The target was the UPF0250 protein CL799_03335 from Gammaproteobacteria.

Target sequence: MNKESLLEYPTEFPIKALGRKHPDFREHVLKVIAIHAQFDNENDVREQISSNGNFISVTVTFMAENQEQVDSIYQSLHEHELVLMVF

Starting nanobody, numbered sequentially along the chain: QVQLQESGGGLVQAGGSLRLSCAASGGTISSSNMGWFRQAPGKEREFVAASLRAVDGPYYADSVRGRFTISRDNAKNTVYLEMNSLKPEDTAVYYCAALTSRYGYAGDPSSYDFWGQGTQVTVSS

Co-folded model of the target and the binder:
Amino acid sequence: MNKESLLEYPTEFPIKALGRKHPDFREHVLKVIAIHAQFDNENDVREQISSNGNFISVTVTFMAENQEQVDSIYQSLHEHELVLMVF
Amino acid sequence: QVQLQESGGGLVQAGGSLRLSCAASGGTISSSNMGWFRQAPGKEREFVAASLRAVDGPYYADSVRGRFTISRDNAKNTVYLEMNSLKPEDTAVYYCAALTSRYGYAGDPSSYDFWGQGTQVTVSS
């Protein structure tokens, strides 16, 4: 958090949400982020499934305008029941 | 530049329904977040609903969730707001707006680049 407050905005910012495997996890994460940020669903999103298939992560890279936007995204993702961790 | 024109407002009894339309010209809405906002007399403009570009899904203010539905028809370059179970507190001028920039929060009116002129909705008890 302190390091993000030292960033010079606007800046490219990757945010990653991790959860247990769920068929709609990607959709839920992207909707939360799309409320707060602009990104390209095809080119700015990476998805990974753990080798045993139990966990999924979604990383969205967007152009962050300010720290308040980034903080709002973290908060909204942490509140989502499917999300275990946000990086 | 994108120009927006709302229509469909009017007077309706509480519990009734209205459908607002927002026709866009001078640019396509397919690349934009599209939002509906409203302003009651003496109050600040407040967020109602957004149709998000990056995902196939709407975002609603808590006060209208379950009663209002936003949709878009990219072929007609038009956004709609279906308003059901209307209450007197829904009385306001309703504005359509487009967020075309790379930046911005869909619920913040200051993030929106283009605005319609507004259409009056009056809900009588």

All structures and effects on binding described here were computed predictions, presumably reasonable guesses but never measured.

## Round 1: positions 54 and 58

The binder first received p.Ala54Ser + p.Pro58Ala in CDR2. Ala54 had rested against target Phe39 and hydrogen-bonded through its backbone to target Asn41, while the backbone of Pro58 bonded to target Lys31.

Predicted binding was essentially unchanged, so the starting design stayed. Ser54 traded the Asn41 bond for one to the Phe39 backbone, and Ala58 kept the Lys31 bond, which needed no particular side chain. Binder Tyr103 lost contact with target Pro10. Gains and losses may have cancelled.

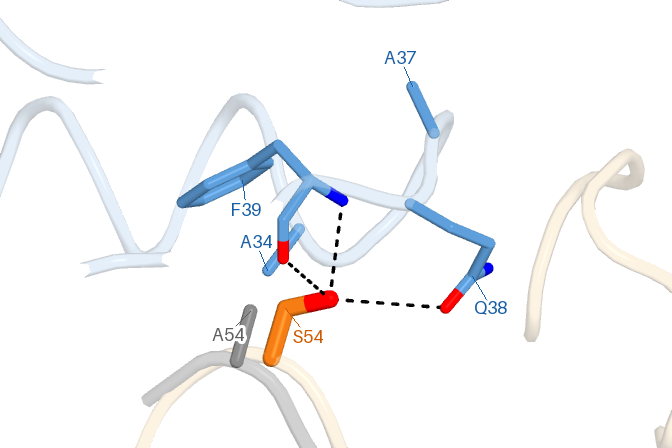
Close-up of p.Ala54Ser, with the old side chain gray, the new one orange, and target Ala34, Ala37, Gln38 and Phe39 blue. These views use one predicted model apiece and draw its polar contacts as dashes; the description keeps to bonds found in a majority of the models.

## Round 2: positions 53 and 106

Next came p.Arg53Gln + p.Ala106Phe. Arg53 in CDR2 had hydrogen-bonded to the backbone of target Phe39, and Ala106 in CDR3 had shared a backbone-to-backbone bond with target Ile35.

Predicted binding was greatly reduced, and the pair was dropped. The binder could no longer be placed reliably. A phenyl ring may have crowded the close approach of the two backbones, although losing the arginine could also have mattered.

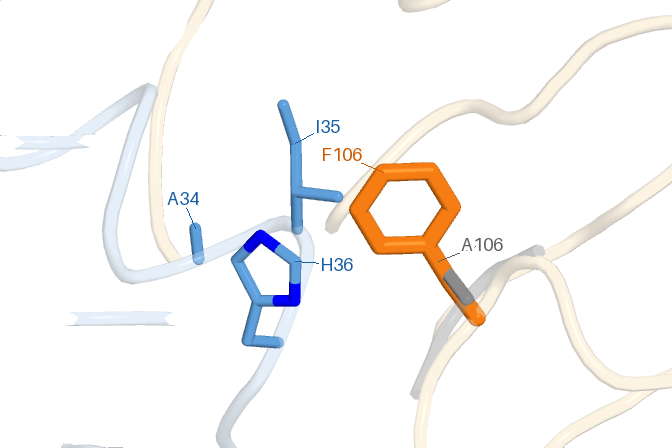
p.Ala106Phe overlaid on the earlier pose, beside target Ala34, Ile35 and His36.

## Round 3: positions 59 and 101

In p.Tyr59Phe + p.Ser101Asn, the binder's CDR2 tyrosine had lain against target Ile35, and its CDR3 serine had grazed target Gln38.

The pair sharply reduced predicted binding and was discarded. No dependable complex emerged. Removing a hydroxyl and enlarging a small polar residue were modest changes, and the earlier contacts did not explain the result.

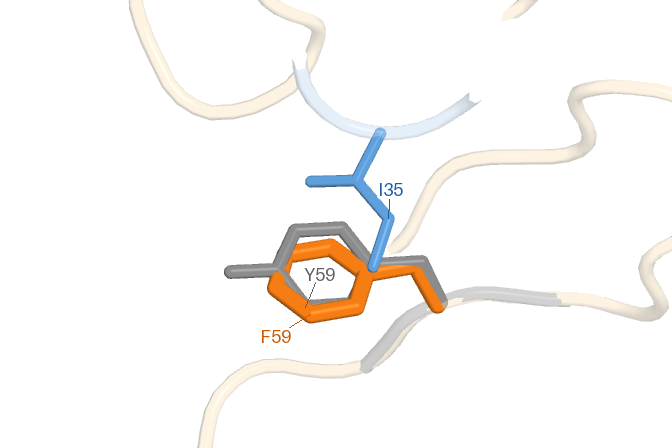
p.Tyr59Phe superimposed on the earlier pose, with target Ile35.

## Round 4: position 99

The single mutation p.Leu99Met replaced a CDR3 leucine that had only brushed target Gln38.

Predicted binding was strongly reduced, and the leucine stayed. The binder's position became uncertain. So light a contact offered no clear explanation, though this version of CDR3 may have been easily unsettled.

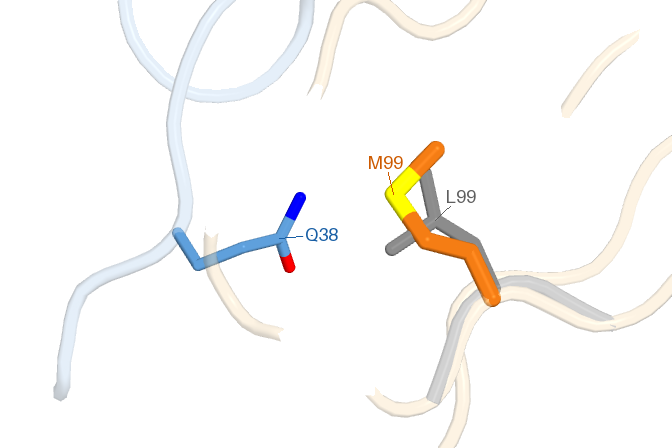
p.Leu99Met laid over the earlier pose, near target Gln38.

## Round 5: positions 33 and 103

This round combined p.Asn33Asp + p.Tyr103Gly. Asn33 in CDR1 had lightly touched target Ala34 and Gln38, while Tyr103 in CDR3 had covered target Pro10, Met63 and Glu65.

A large reduction in predicted binding ruled the pair out, and no trustworthy arrangement was found. The variant both added a negative charge facing an acidic target and removed a ring, so neither mutation could be blamed alone.

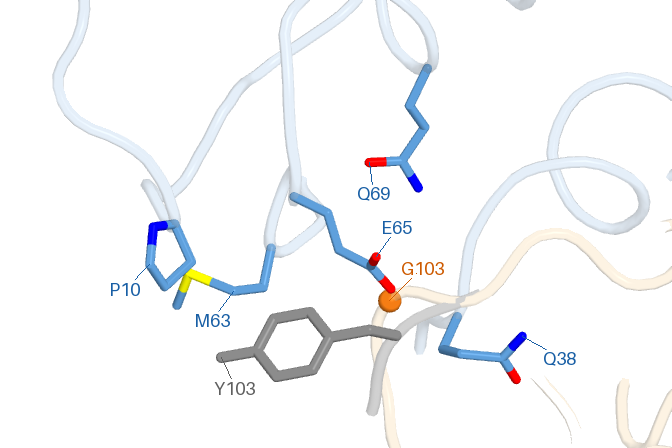
p.Tyr103Gly overlaid on the earlier pose, with target Pro10, Gln38, Met63, Glu65 and Gln69.

## Round 6: positions 99 and 102

Two aromatic residues entered CDR3 with p.Leu99Tyr + p.Arg102Phe. Both original residues had skimmed target Gln38, and Arg102 had also just reached target Met63.

Predicted binding was heavily reduced, and neither was kept. The model could not settle on a placement. Two rigid rings may have fitted poorly beside the target loop carrying Gln38.

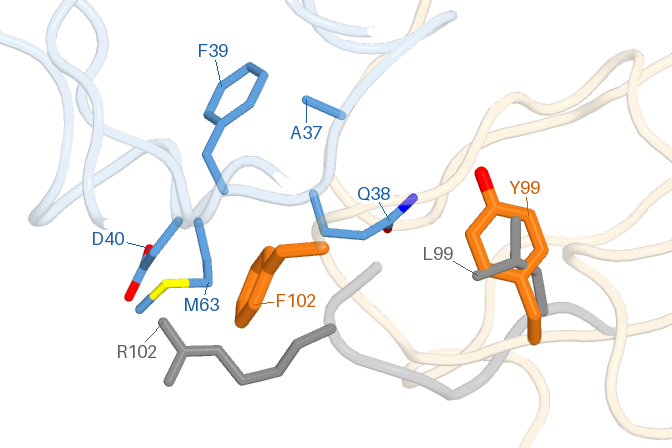
p.Leu99Tyr + p.Arg102Phe on the earlier pose, beside target Ala37 to Asp40 and Met63.

## Round 7: positions 102 and 104

With p.Arg102Ile + p.Gly104Ser, the same arginine changed along with a CDR3 glycine lying in light contact with target Ile35, His36, Ala37, Gln38 and Glu65.

This too greatly reduced predicted binding and was set aside. No reliable contacts could be read. The glycine may have left little room for a side chain, and replacing Arg102 again removed a positive charge that could have suited the acidic target.

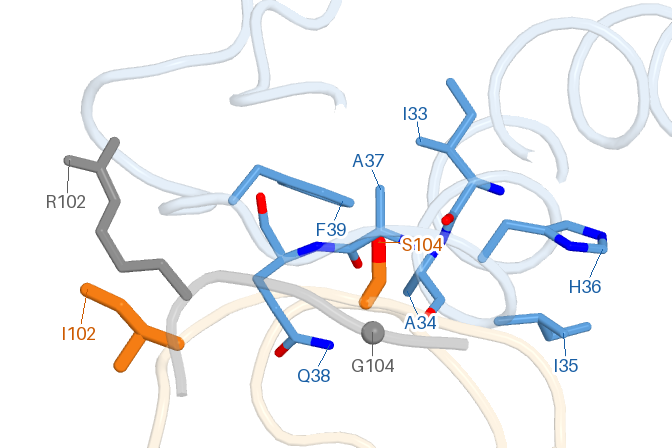
p.Arg102Ile + p.Gly104Ser superimposed on the earlier pose, along target Ile33 to Phe39.

## Round 8: positions 99 and 103

The mutations p.Leu99Val + p.Tyr103Asp altered the binder leucine at the edge of target Gln38 and the tyrosine covering target Pro10, Met63 and Glu65.

Predicted binding was much reduced, leaving the starting design as the best design so far. The complex was poorly defined. An aspartate near target Glu65 might have been repelled, but the valine's share was unknown.

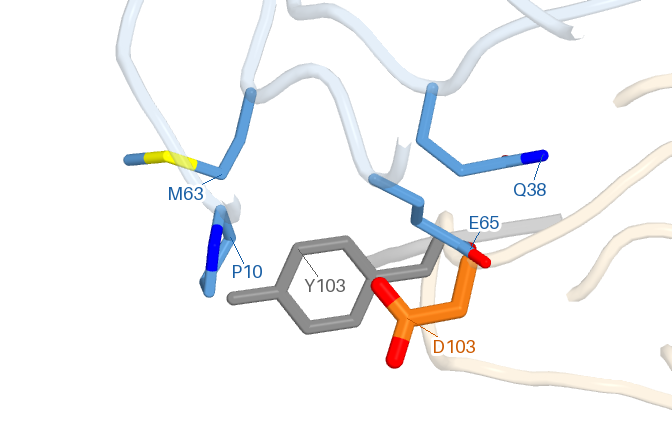
p.Tyr103Asp overlaid on the earlier pose, with target Pro10, Gln38, Met63 and Glu65.

## Round 9: positions 57 and 103

The next pair was p.Gly57Ser + p.Tyr103Gly. Gly57 in CDR2 had made no consistent target contact, whereas Tyr103 had lain on target Pro10, Met63 and Glu65.

Predicted binding was greatly improved, and this became the best design so far. Ser57 hydrogen-bonded to target Lys31 and nestled against it, while Gly103 only grazed target His36, Glu65 and Gln69. Binder Leu99 and Arg102 both gained backbone hydrogen bonds to target Gln38.

Plausibly, serine anchored CDR2 while glycine let CDR3 settle closer, though their contributions were not separated. The tyrosine was evidently dispensable here, which cast some suspicion on Asp33 in round 5.

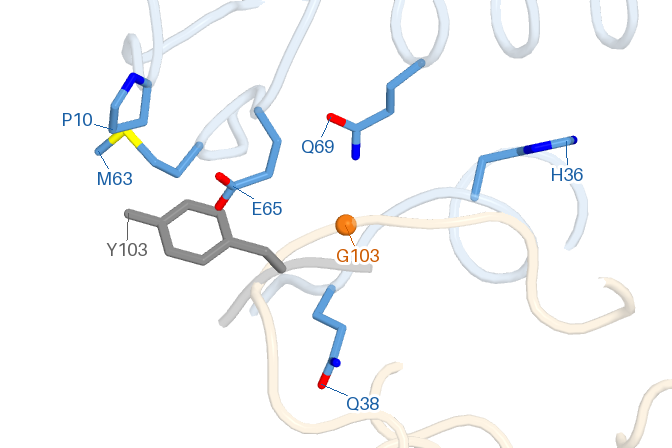
p.Tyr103Gly with target Pro10, His36, Gln38, Met63, Glu65 and Gln69.

## Round 10: position 100

On this new background, p.Thr100Met replaced a CDR3 threonine in marginal contact with target Gln38.

The mutation left predicted binding about the same and was not adopted. Methionine made equally little contact, suggesting that its extra length found nothing to hold.

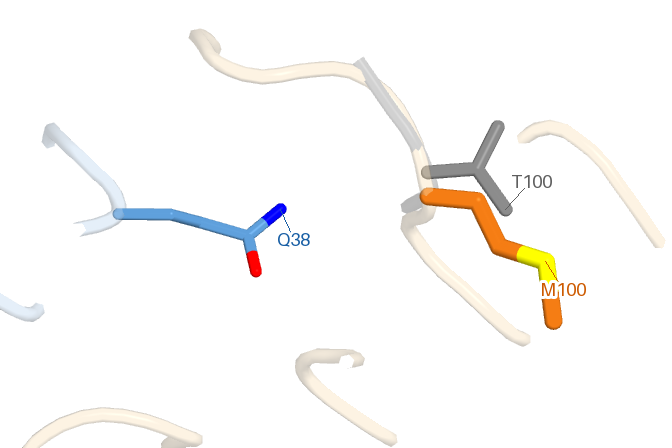
p.Thr100Met beside target Gln38.

## Round 11: position 99

The mutation p.Leu99Met returned, now at a leucine whose backbone hydrogen-bonded to target Gln38.

This time predicted binding was improved, and the methionine was carried forward. Met99 kept the bond and also leaned against Gln38. Binder Asn33 gained a backbone bond to Gln38 and binder Leu52 reached target Lys31, although Arg102 lost its Gln38 bond.

The flexible, unbranched side chain probably fitted along the glutamine only once the round 9 mutations were in place. The contrast with round 4 showed how much a mutation could depend on its background.

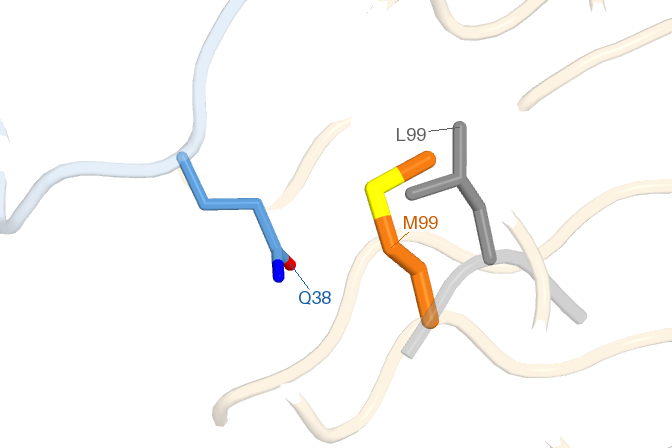
p.Leu99Met next to target Gln38.

## Round 12: positions 52 and 106

In p.Leu52Tyr + p.Ala106Gly, the CDR2 leucine had sat against Lys31, Ala34 and Ile35 of a target helix, and the alanine had bonded backbone to backbone with Ile35.

Predicted binding was severely reduced, so both were rejected. The binder had no convincing placement. Tyrosine may have been too large for the leucine's space, and glycine may have loosened the backbone at position 106.

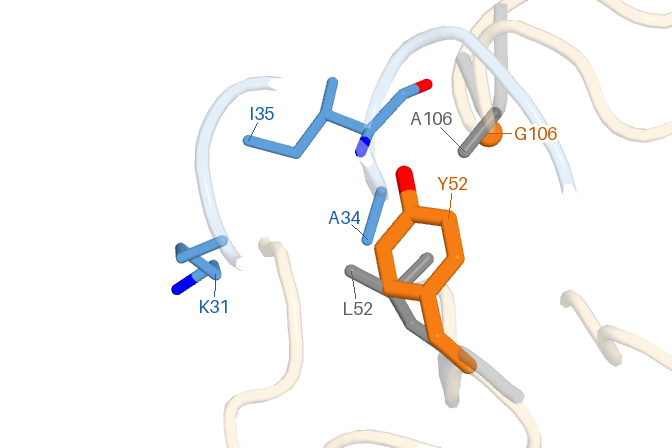
p.Leu52Tyr + p.Ala106Gly on the earlier pose, facing target Lys31, Ala34 and Ile35.

## Round 13: positions 52 and 103

The pair p.Leu52Val + p.Gly103Ser shortened that same helix-facing leucine and replaced a glycine that had brushed target Gln38, Glu65 and Gln69.

The result was a steep reduction in predicted binding, and the design did not advance. Its docking was uncertain. Valine may have fallen short of the helix, or serine may have restricted the CDR3 backbone.

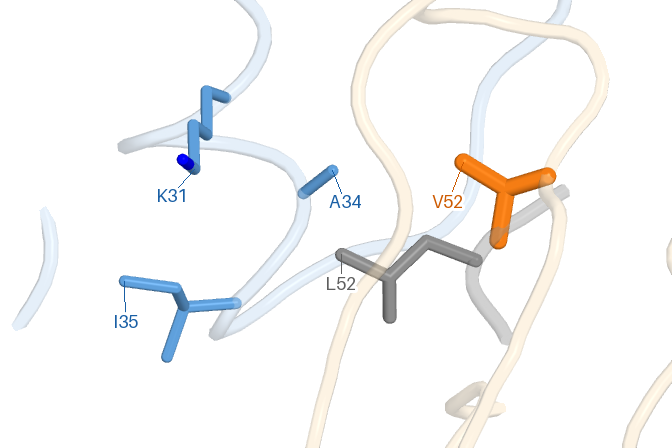
p.Leu52Val with target Lys31, Ala34 and Ile35.

## Round 14: position 105

A lone mutation, p.Tyr105Phe, removed the hydroxyl from a CDR3 ring resting on target Ile35 and His36.

Predicted binding was effectively unchanged, and tyrosine was retained. Phenylalanine covered the same residues, so the ring appeared to supply the useful contact.

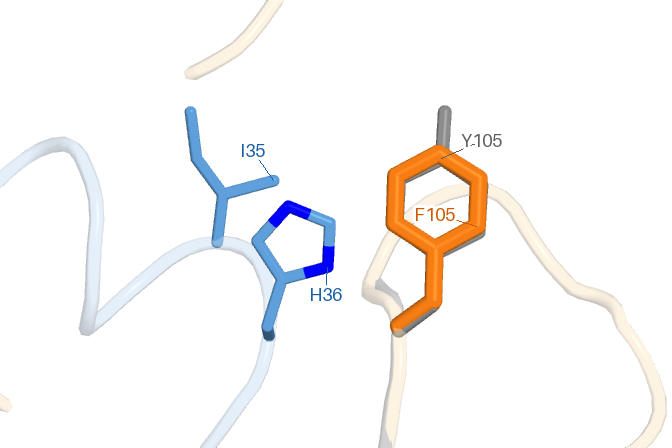
p.Tyr105Phe against target Ile35 and His36.

## Round 15: positions 32 and 53

Then came p.Ser32Ile + p.Arg53Trp. Ser32 in CDR1 had grazed target Gln38, and Arg53 by now made only faint contact with target Gln38, Phe39 and Asp40.

Together they improved predicted binding, giving a new best design so far. Trp53 lay against all three loop residues, while Ile32 remained peripheral. The broad indole ring offered a plausible explanation, but neither mutation was tested alone.

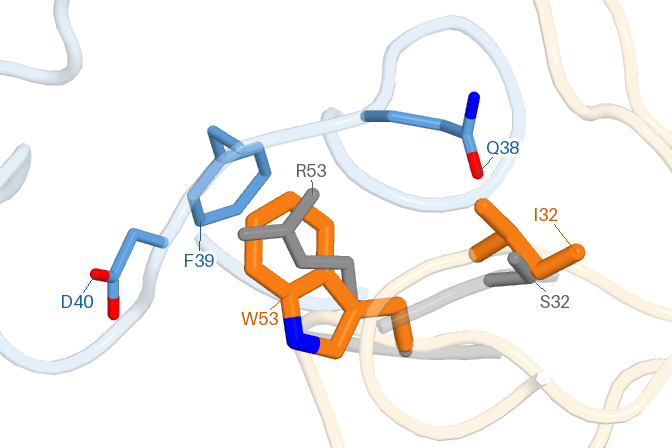
p.Ser32Ile + p.Arg53Trp beside target Gln38, Phe39 and Asp40.

## Round 16: positions 53 and 54

With p.Trp53Met + p.Ala54Leu, the binder changed the ring covering target Gln38 to Asp40 and the alanine that touched target Phe39 and bonded to Asn41.

Predicted binding was drastically reduced, and the pair was abandoned. No credible complex remained. Methionine lacked the flat surface of tryptophan, and leucine may have overfilled a site that had accepted alanine and serine.

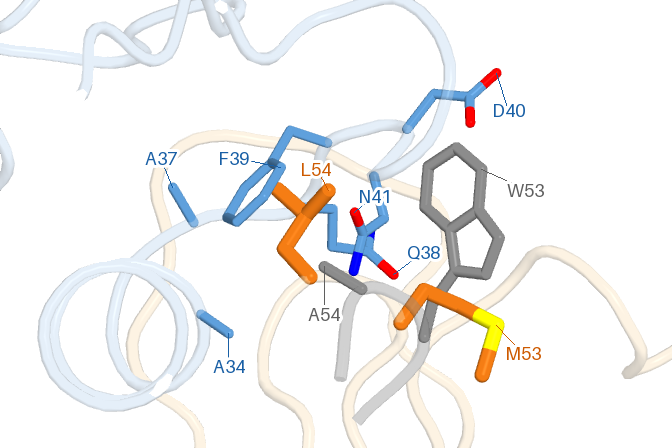
p.Trp53Met + p.Ala54Leu overlaid on the earlier pose, with target Ala34 and Ala37 to Asn41.

## Round 17: positions 57 and 106

The mutations p.Ser57Asn + p.Ala106Thr replaced the binder serine bonded to target Lys31 and the alanine that now both bonded to and pressed against target Ile35.

They reduced predicted binding by a wide margin and were not kept. The binding geometry was unresolved. Asparagine may have mispositioned the hydrogen-bond partner for Lys31, or branched threonine may have crowded Ile35.

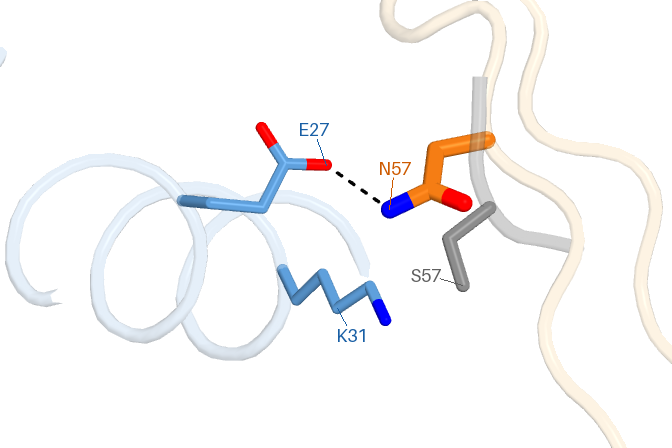
p.Ser57Asn near target Glu27 and Lys31.

## Round 18: positions 52 and 57

Both mutations in p.Leu52Thr + p.Ser57Asn faced the target helix, where Leu52 had contacted Lys31, Ala34 and Ile35, and Ser57 had bonded to Lys31.

Predicted binding was again greatly reduced, and the pair was discarded. The model gave no firm placement. Shorter, more polar threonine probably covered the helix poorly, although the asparagine could also have been responsible.

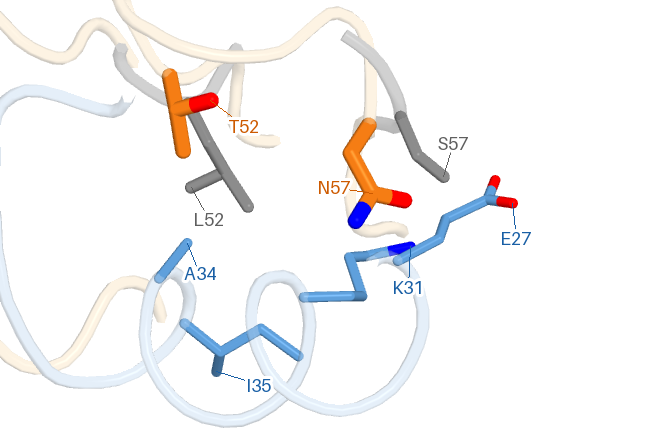
p.Leu52Thr + p.Ser57Asn on the earlier pose, with target Glu27, Lys31, Ala34 and Ile35.

## What the predictions favored

The best design overall came from round 15 and carried p.Ser32Ile + p.Arg53Trp + p.Gly57Ser + p.Leu99Met + p.Tyr103Gly. Its interface was modelled with confidence, and its predicted binding was greatly improved over the start.

Final sequence: QVQLQESGGGLVQAGGSLRLSCAASGGTISSINMGWFRQAPGKEREFVAASLWAVDSPYYADSVRGRFTISRDNAKNTVYLEMNSLKPEDTAVYYCAAMTSRGGYAGDPSSYDFWGQGTQVTVSS

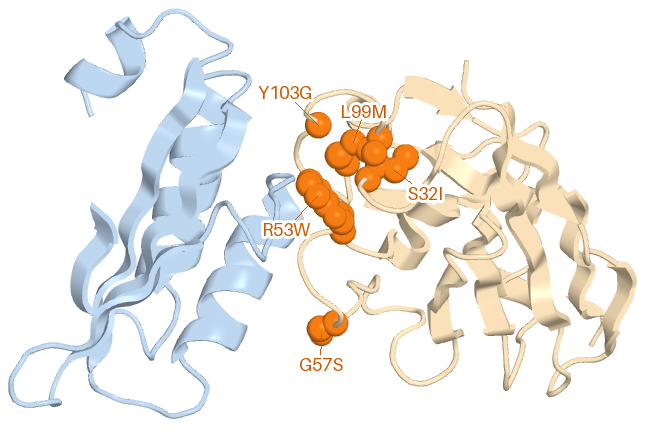
The final complex, with the target pale blue, the binder pale orange, and side chains that differ from the start as orange spheres.

On the target helix spanning Leu30 to His36, the predictions favored close-fitting hydrophobic side chains: binder Leu52, Val55, Tyr59, Ala106 and an aromatic ring at 105, with or without a hydroxyl. Target Lys31 took hydrogen bonds from small, polar Ser57 and the backbone of binder Pro58, and target Ile35 paired with the Ala106 backbone.

On the adjoining loop, target Gln38 drew backbone hydrogen bonds from binder Asn33, Met99 and Ser101. The predictions favored a broad ring at binder position 53, a small residue at 54 beside target Phe39, and flexible methionine at 99 once Ser57 and Gly103 were present. The long side chain of binder Arg102 ended up on target Pro10, Met63 and Glu65, the patch first covered by Tyr103.

The predictions argued against replacing binder Leu52, Arg102 or Ala106, adding bulk at 54, 57 or 104, and placing aspartate at 33 or 103. Those warnings all came from paired mutations, so they were tentative for any single position. Overall, the favored binder had snug nonpolar cover for the helix and small or flexible residues that let its backbone approach target Gln38.